The target is homologous-pairing protein 2 homolog.

Target sequence: NEEIASVILAYLNEKNRPYSAQDVFCNLQKQHGLGKTAVVKAMELLALEGKIKEKTYGKQKIYFADQVSPFTWNVALLCT

Starting nanobody, numbered sequentially: QVQLVESGGGLVQPGGSLRLSCAASGFTSHIDWLYWVRQAPGKGPEWLSHMDLDDGDTKYTDSVKGRFTISRDNAKNTLYLQMNSLKPDDTAVYYCVAFSFEHGIREYWGQGTQVTVSS

Predicted complex (target, then binder):
Amino acid sequence: NEEIASVILAYLNEKNRPYSAQDVFCNLQKQHGLGKTAVVKAMELLALEGKIKEKTYGKQKIYFADQVSPFTWNVALLCT
Amino acid sequence: QVQLVESGGGLVQPGGSLRLSCAASGFTSHIDWLYWVRQAPGKGPEWLSHMDLDDGDTKYTDSVKGRFTISRDNAKNTLYLQMNSLKPDDTAVYYCVAFSFEHGIREYWGQGTQVTVSS
Repeated sequence: NEEIASVILAYLNEKNRPYSAQDVFCNLQKQHGLGKTAVVKAMELLALEGKIKEKTYGKQKIYFADQVSPFTWNVALLCT
Repeated sequence: QVQLVESGGGLVQPGGSLRLSCAASGFTSHIDWLYWVRQAPGKGPEWLSHMDLDDGDTKYTDSVKGRFTISRDNAKNTLYLQMNSLKPDDTAVYYCVAFSFEHGIREYWGQGTQVTVSS
């Protein structure tokens, strides 16, 4: 569902910290009446599309906003 | 016992720099991420930057990209935040937060260190 995925994406981009799928479901169910299966599927789809990041730590999957890499000081690189 | 201790805060003029430190100790679980978070008066927490301790990967929020750099001293188990080009809007209490993902998401907070950017 595009509406569910949009809500989740906005939430993760705003919070900018890691969550499990269970945490996202618990945090959003009050506002939106969402089922856990729908939330899990939406988060997996967002990760597959590259819109959020998924990382596995043992048995735990963690989801978080797609953040940028460290700043490169000088784009006019010097060979050394 | 789990302990995170921030230091290095203070008063600095706009355009100035500060380096914050976070010393981590007492952890019995594997710590997966260390994060810098700030909270300005009357606002919610802003999650600024983190390092994945397993591979050294770092991420930054848009508001601090290019100005702040997160780093770690592997030998001393200390996380740093180098803050350059400071602005009055950077005034906040800065916290170090540790995440462990082994048994759900566990987060541990330091006491915070005050950074004030003012003329």

All structures and binding effects here are computed predictions, not measurements.

## Round 1: G104E

With G104E in CDR3, the binder is predicted to underperform the starting sequence. Glycine only grazes target Q60, and the variant cannot be placed reliably. The loop may need glycine's flexibility or small size.

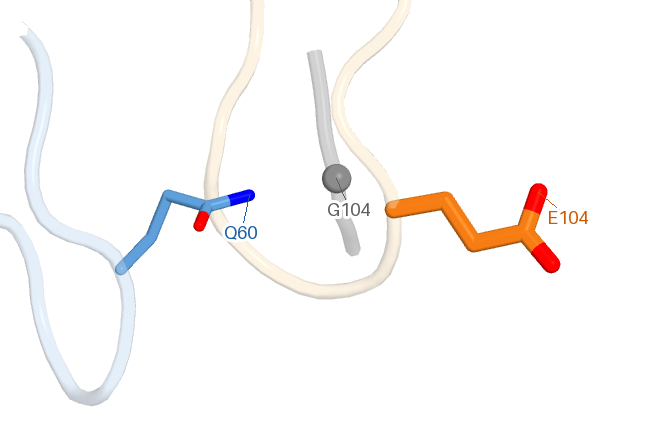
G104E is overlaid on the earlier pose near target Q60, with the old side chain gray, the new one orange and target residues blue. Throughout, dashed lines are the polar contacts of just the one model drawn; the text goes by what most predictions agree on, which may be fewer bonds.

## Round 2: Y35R, K59H, I105Y

Together, Y35R, K59H and I105Y reduce predicted binding. In the parent sequence, still the starting one, Y35 (CDR1) hydrogen-bonds to the backbone of target N16, K59 (CDR2) brushes Q67 and V68, and I105 (CDR3) rests against Y19, S20 and I62. No dependable pose emerges, and the changes cannot be separated.

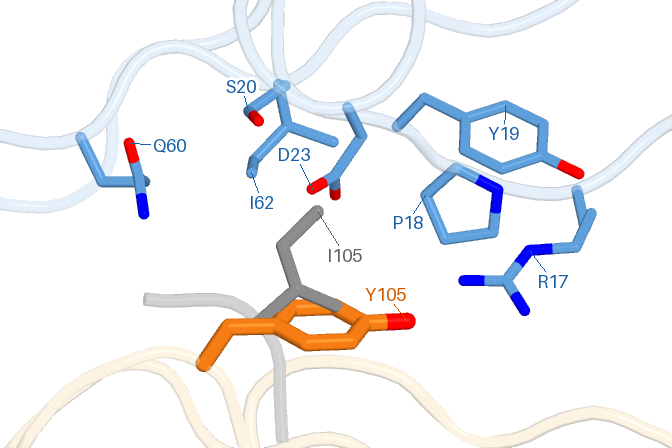
I105Y is overlaid on the earlier pose near target Y19, S20 and I62.

## Round 3: D32K, W33L, F101E

The computed call for D32K, W33L and F101E is a large loss. In CDR1, D32 touches target Y57, while W33 hydrogen-bonds to it and covers P18 and F64. F101 in CDR3 lies against target P18, Y57 and I62. The variant's placement is uncertain, but new charges plausibly suit this largely nonpolar patch poorly.

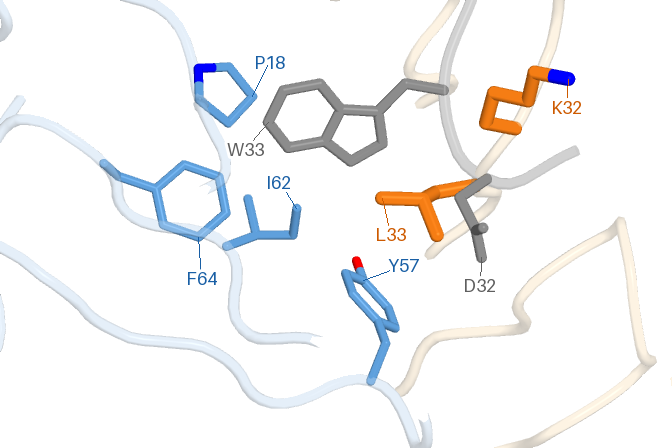
W33L and D32K appear with target P18, Y57, I62 and F64.

## Round 4: Y35R, F99G, I105T

Carrying Y35R, F99G and I105T, the binder falls behind the parent sequence in the prediction. Glycine removes a CDR3 ring that lies against target R17 and P18, threonine shrinks the nonpolar side chain at 105, and Y35 is replaced again. Without a reliable pose, any of these could be responsible.

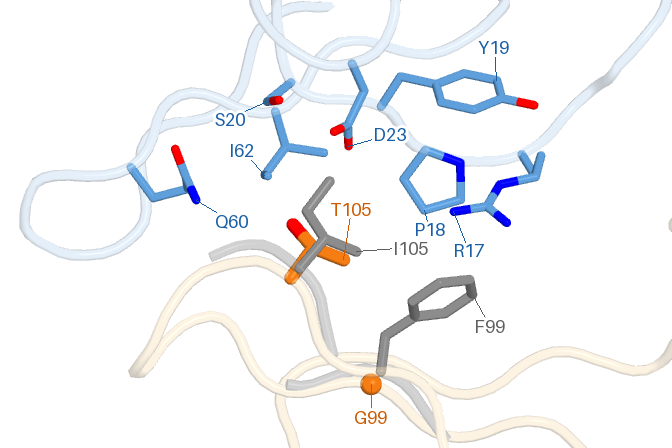
I105T and F99G are overlaid on the earlier pose near target R17, P18 and I62.

## Round 5: D54T

D54T in CDR2 improves predicted binding. Aspartate only skims target Y57, whereas threonine settles against it. A neutral, methyl-bearing side chain probably suits the aromatic ring better than a carboxylate does. This variant becomes the parent sequence.

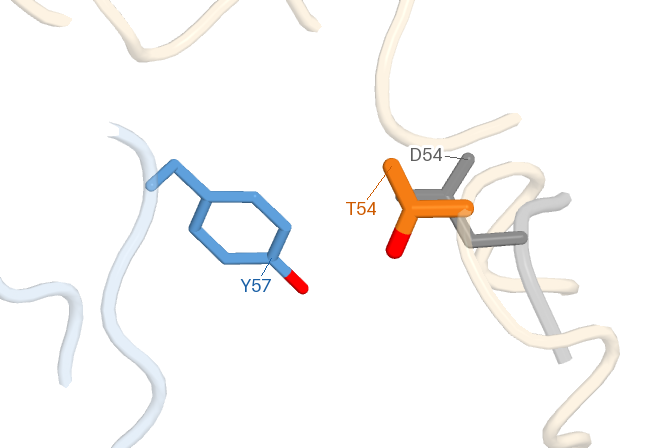
D54T appears beside target Y57.

## Round 6: W33L

The predicted call for W33L alone is a large gain. Leucine gives up tryptophan's hydrogen bond to target Y57 but makes nonpolar contact with P18, Y57 and F64. Binder Y35 now meets P18, H50 meets F64, and T54 hydrogen-bonds to K55. These gains appear to outweigh the lost contacts of binder D57 with K55, F101 with P18 and I105 with Y19.

The smaller side chain may let its neighbors seat better, and the round 3 loss probably arose from the accompanying changes. W33L is carried forward.

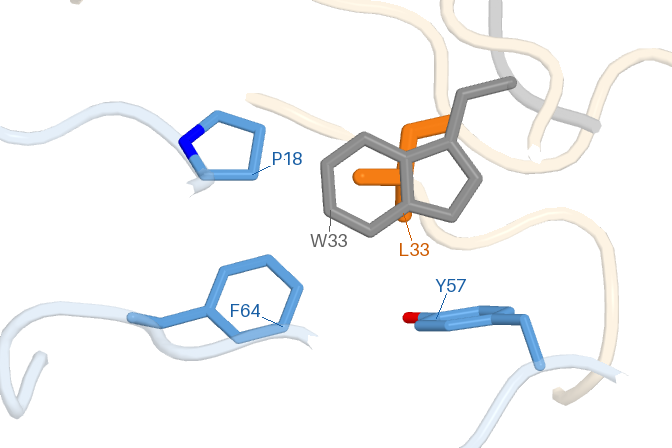
W33L appears with target P18, Y57 and F64.

## Round 7: Y35D

With Y35D, the binder is predicted to fall far below the parent sequence. Tyrosine leans on target P18, while aspartate finds no lasting partner. The pose shifts, and framework W47 loses its backbone hydrogen bond to target N16 and its contact with R17. New salt bridges from binder D52 and D55 to target K53 do not compensate, suggesting that the ring helps position the binder.

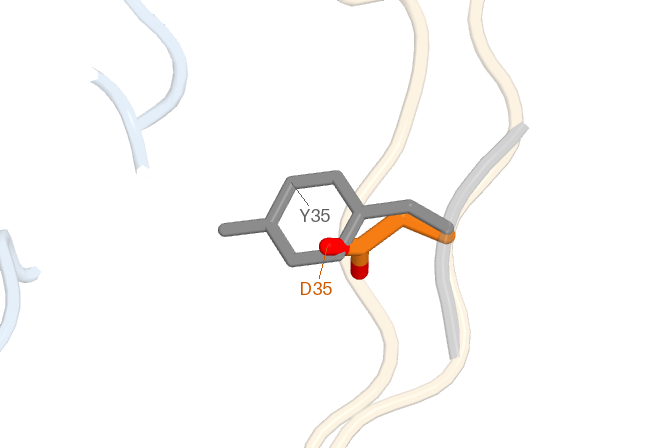
Y35D is shown with the old binder overlaid on the new pose and no target residue near enough to draw.

## Round 8: D57P

D57P in CDR2 sharply reduces predicted binding. Aspartate forms a salt bridge with target K53 in the parent sequence, while proline makes no persistent contact. Binder F101 regains target P18, but K59 leaves Q67. Both the missing charge and proline's backbone constraint could contribute.

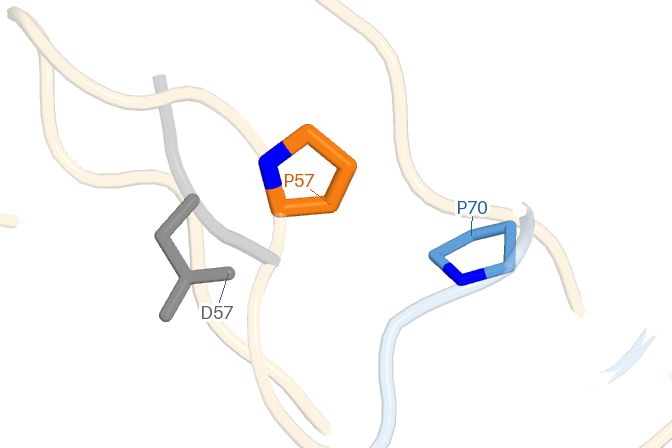
D57P appears near target P70, with the old binder overlaid on the new pose.

## Round 9: D32N, D55F, S100E

The computed call for D32N, D55F and S100E is a gain. N32 keeps the contact with target Y57, and CDR3 position 100 stays off the target. In CDR2, F55 trades a salt bridge with target K55 for broad contact along K55, T56 and Y57.

Binder D57 switches from target K53 to K55, F101 regains P18 and E102 reaches Y57, while L33 leaves Y57 and T54 loses its hydrogen bond. Covering the strand with a ring is a plausible benefit, though no change is isolated. All three enter the parent sequence.

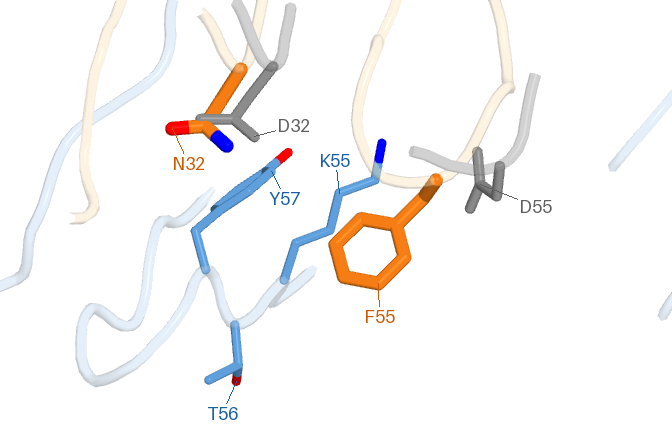
D55F and D32N appear with target K55, T56 and Y57.

## Round 10: F55G, F99Y, I105Y

With F55G, F99Y and I105Y, the modelled binder does far worse than the parent sequence. G55 loses the target strand, and Y99 keeps target P18 but not R17. Y105 leaves target Q60, hydrogen-bonds to R17 and the P18 backbone, and contacts P18, Y19 and I62. Meanwhile, binder T54 loses Y57, D57 loses its salt bridge, and K59 nears the like-charged K53. The added CDR3 contacts seem unable to offset a loosened CDR2.

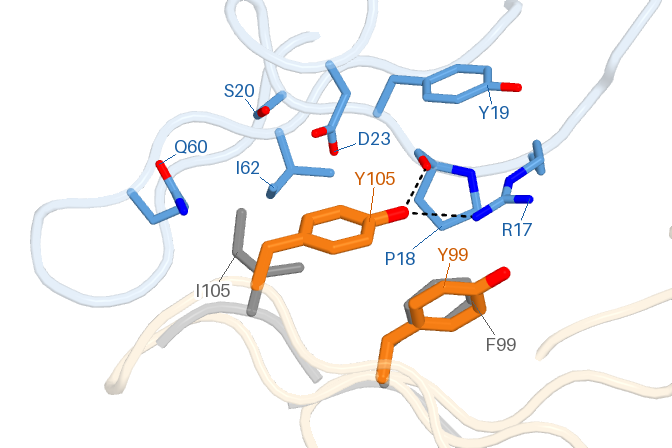
I105Y and F99Y appear with target R17, P18, Y19 and I62.

## Round 11: Y35H, D52M, F99W

Combining Y35H, D52M and F99W greatly reduces predicted binding. D52 in CDR2 forms a salt bridge with target K55 and a hydrogen bond with Y57, which methionine cannot reproduce. Both binder rings flanking target P18 also change size. With no trustworthy pose, the cause stays unresolved.

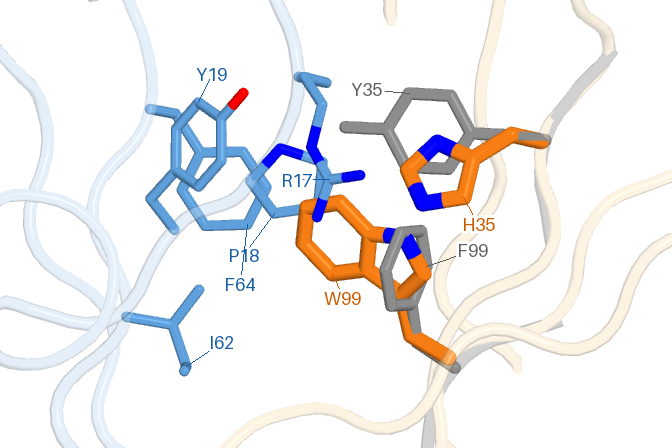
F99W and Y35H are overlaid on the earlier pose near target R17, P18 and F64.

## Round 12: Y35Q

The predicted call for Y35Q is a loss. Glutamine hardly reaches target P18, binder L33 also leaves it, and W47 again loses its hydrogen bond to N16 and its contact with R17. Extra CDR3 contacts with target Y19, I62 and F64 are not enough. Since a neutral replacement also suffers, the missing ring probably matters beyond the charge added in round 7.

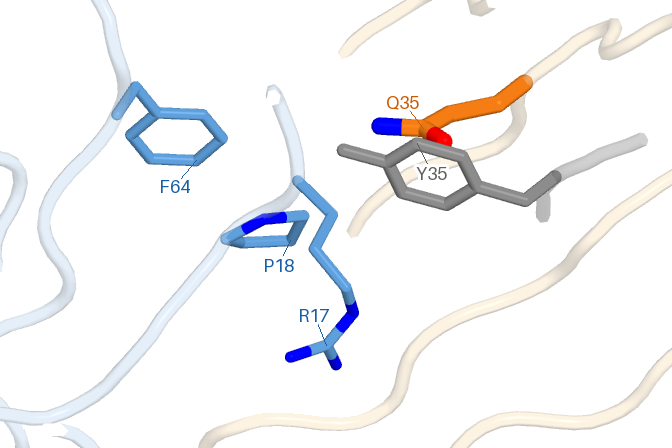
Y35Q appears with target R17, P18 and F64.

## Round 13: T54H, F55D, E100D

With T54H, F55D and E100D, the binder is expected to trail the parent sequence. H54 only brushes target Y57, D55 recovers the K55 salt bridge at the expense of broad strand contact, and D100 stays unengaged. Binder E102 loses target Y57 and G58. Close packing here appears more valuable than the restored charge pair, although the changes are confounded.

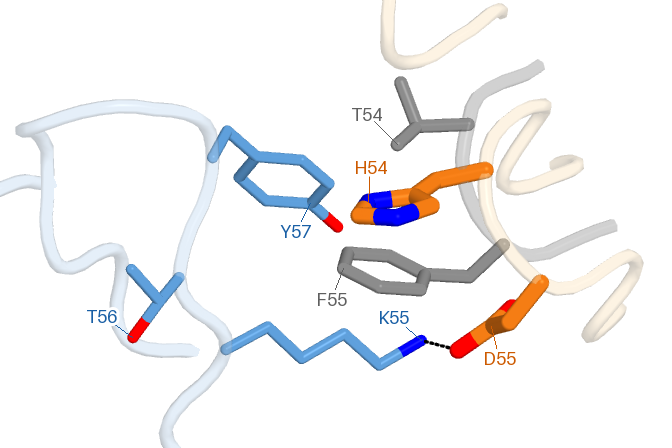
F55D and T54H appear with target K55, T56 and Y57.

## Round 14: F55P

F55P lowers predicted binding substantially. Proline merely grazes target K55, where phenylalanine spans K55 to Y57. Binder T54 gains a backbone hydrogen bond to K55 but leaves Y57, the D57 salt bridge breaks, and F101 loses P18. This supports a role for the ring, though proline may also distort CDR2.

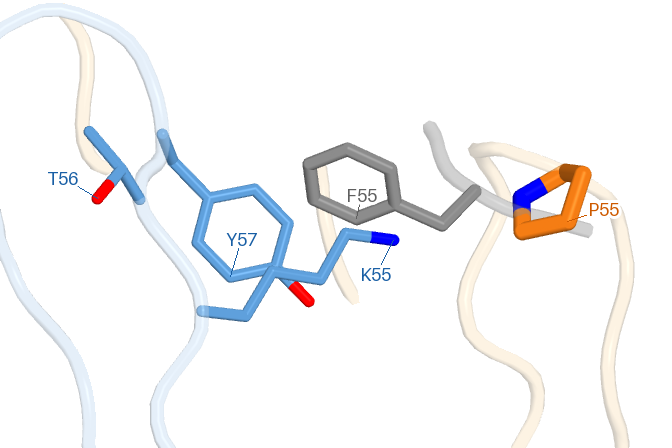
F55P appears with target K55, T56 and Y57.

## Round 15: L33M, Y35W, K59Q

The computed call for L33M, Y35W and K59Q is a loss. M33 keeps target F64 but not P18, W35 touches both, and Q59 swaps a faint contact with Q67 for one with K53. The pose shifts, bringing binder I105 to Y19 and I62 but parting H50 from F64, F101 from Q60 and E102 from G58. Keeping nonpolar character may not suffice when the shapes change.

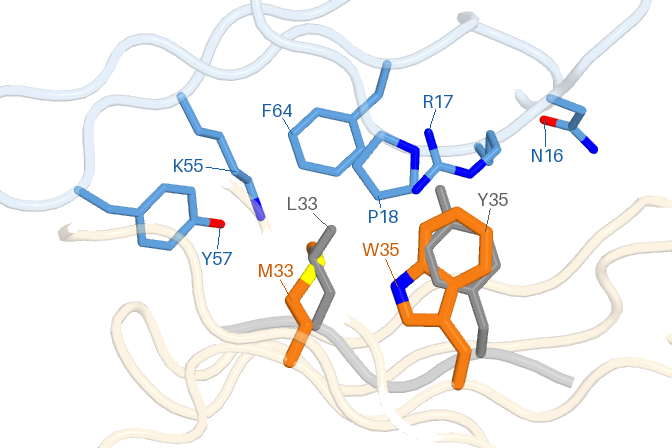
Y35W and L33M appear with target P18, Y57 and F64.

## Round 16: D52K

With D52K, the binder is predicted to underperform the parent sequence by a wide margin. Aspartate engages target K55 and Y57, and the lysine variant has no well-defined pose. Reversing the charge likely turns attraction to K55 into repulsion.

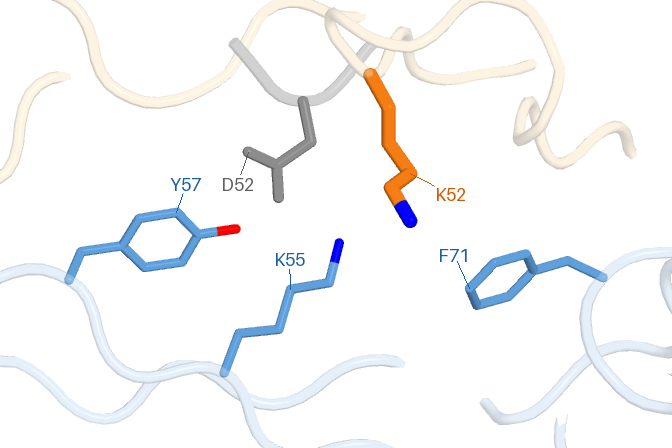
D52K is overlaid on the earlier pose near target K55 and Y57.

## Round 17: L33K, Y35W, F101L

Together, L33K, Y35W and F101L cut predicted binding steeply. They put a charge where leucine meets target P18 and F64, enlarge the ring at 35, and remove the ring spanning target P18, Y57, Q60 and I62. Each could disturb the nonpolar center, but the pose is too uncertain to tell.

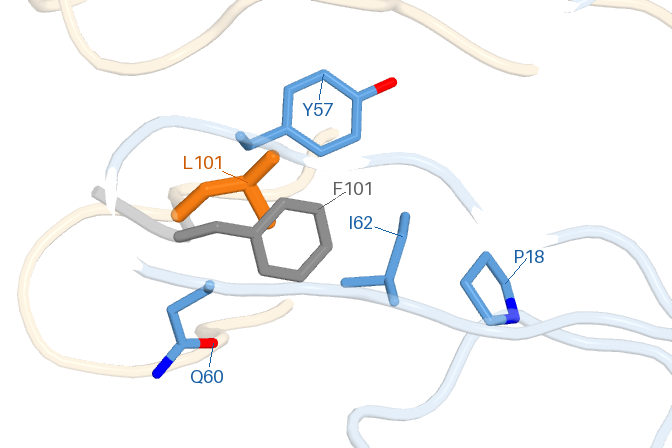
F101L appears with target P18, Y57, Q60 and I62.

## Round 18: E107Y

The predicted call for E107Y in CDR3 is a large loss. Glutamate forms a salt bridge with target R17, which neutral tyrosine cannot replace. The variant has no reliable placement, suggesting that this pair helps anchor the loop.

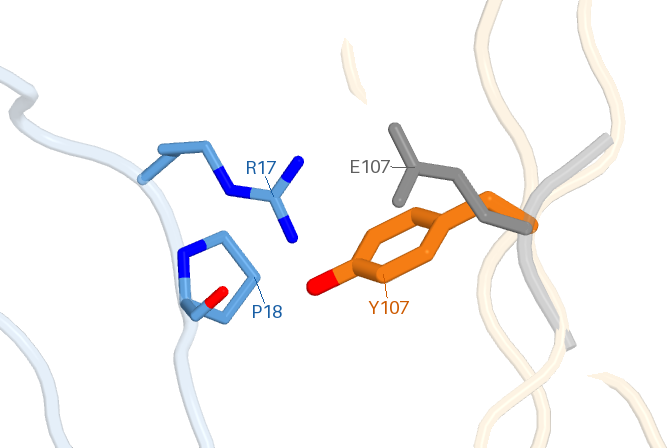
E107Y is overlaid on the earlier pose near target R17 and P18.

## What the predictions favor

The best design comes from round 9 and carries D32N, W33L, D54T, D55F and S100E. It is predicted to bind far better than the starting sequence, with a confidently modelled interface.

Final sequence: QVQLVESGGGLVQPGGSLRLSCAASGFTSHINLLYWVRQAPGKGPEWLSHMDLTFGDTKYTDSVKGRFTISRDNAKNTLYLQMNSLKPDDTAVYYCVAFEFEHGIREYWGQGTQVTVSS

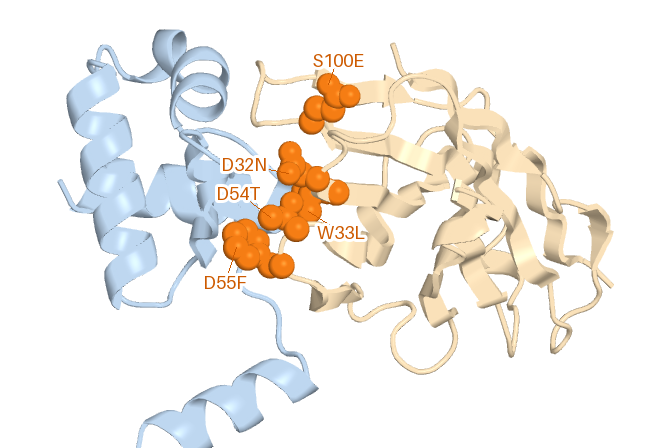
The final complex shows the target in pale blue, the binder in pale orange and the side chains changed from the start as orange spheres.

The predictions favor well-fitted nonpolar cover over target P18, I62 and F64, supplied by binder L33, Y35, F99 and F101. Leucine is preferred to tryptophan at 33, and tyrosine to aspartate or glutamine at 35. Alongside them, binder H50 meets F64, and framework W47 holds the loop at N16 and R17.

Along target K55 to Y57, they favor a small neutral side chain at binder position 54 and probably an aromatic one at 55. Acidic partners suit the target's basic residues, with binder D52 and D57 facing K55 and E107 facing R17. The individual value of binder N32 and E100 is unresolved.

The predictions argue against removing or reversing those acidic partners, placing proline at binder 55 or 57, putting glutamate at 104 and, less certainly, adding charge over the nonpolar center. New contacts offer little when they come at the cost of these anchors.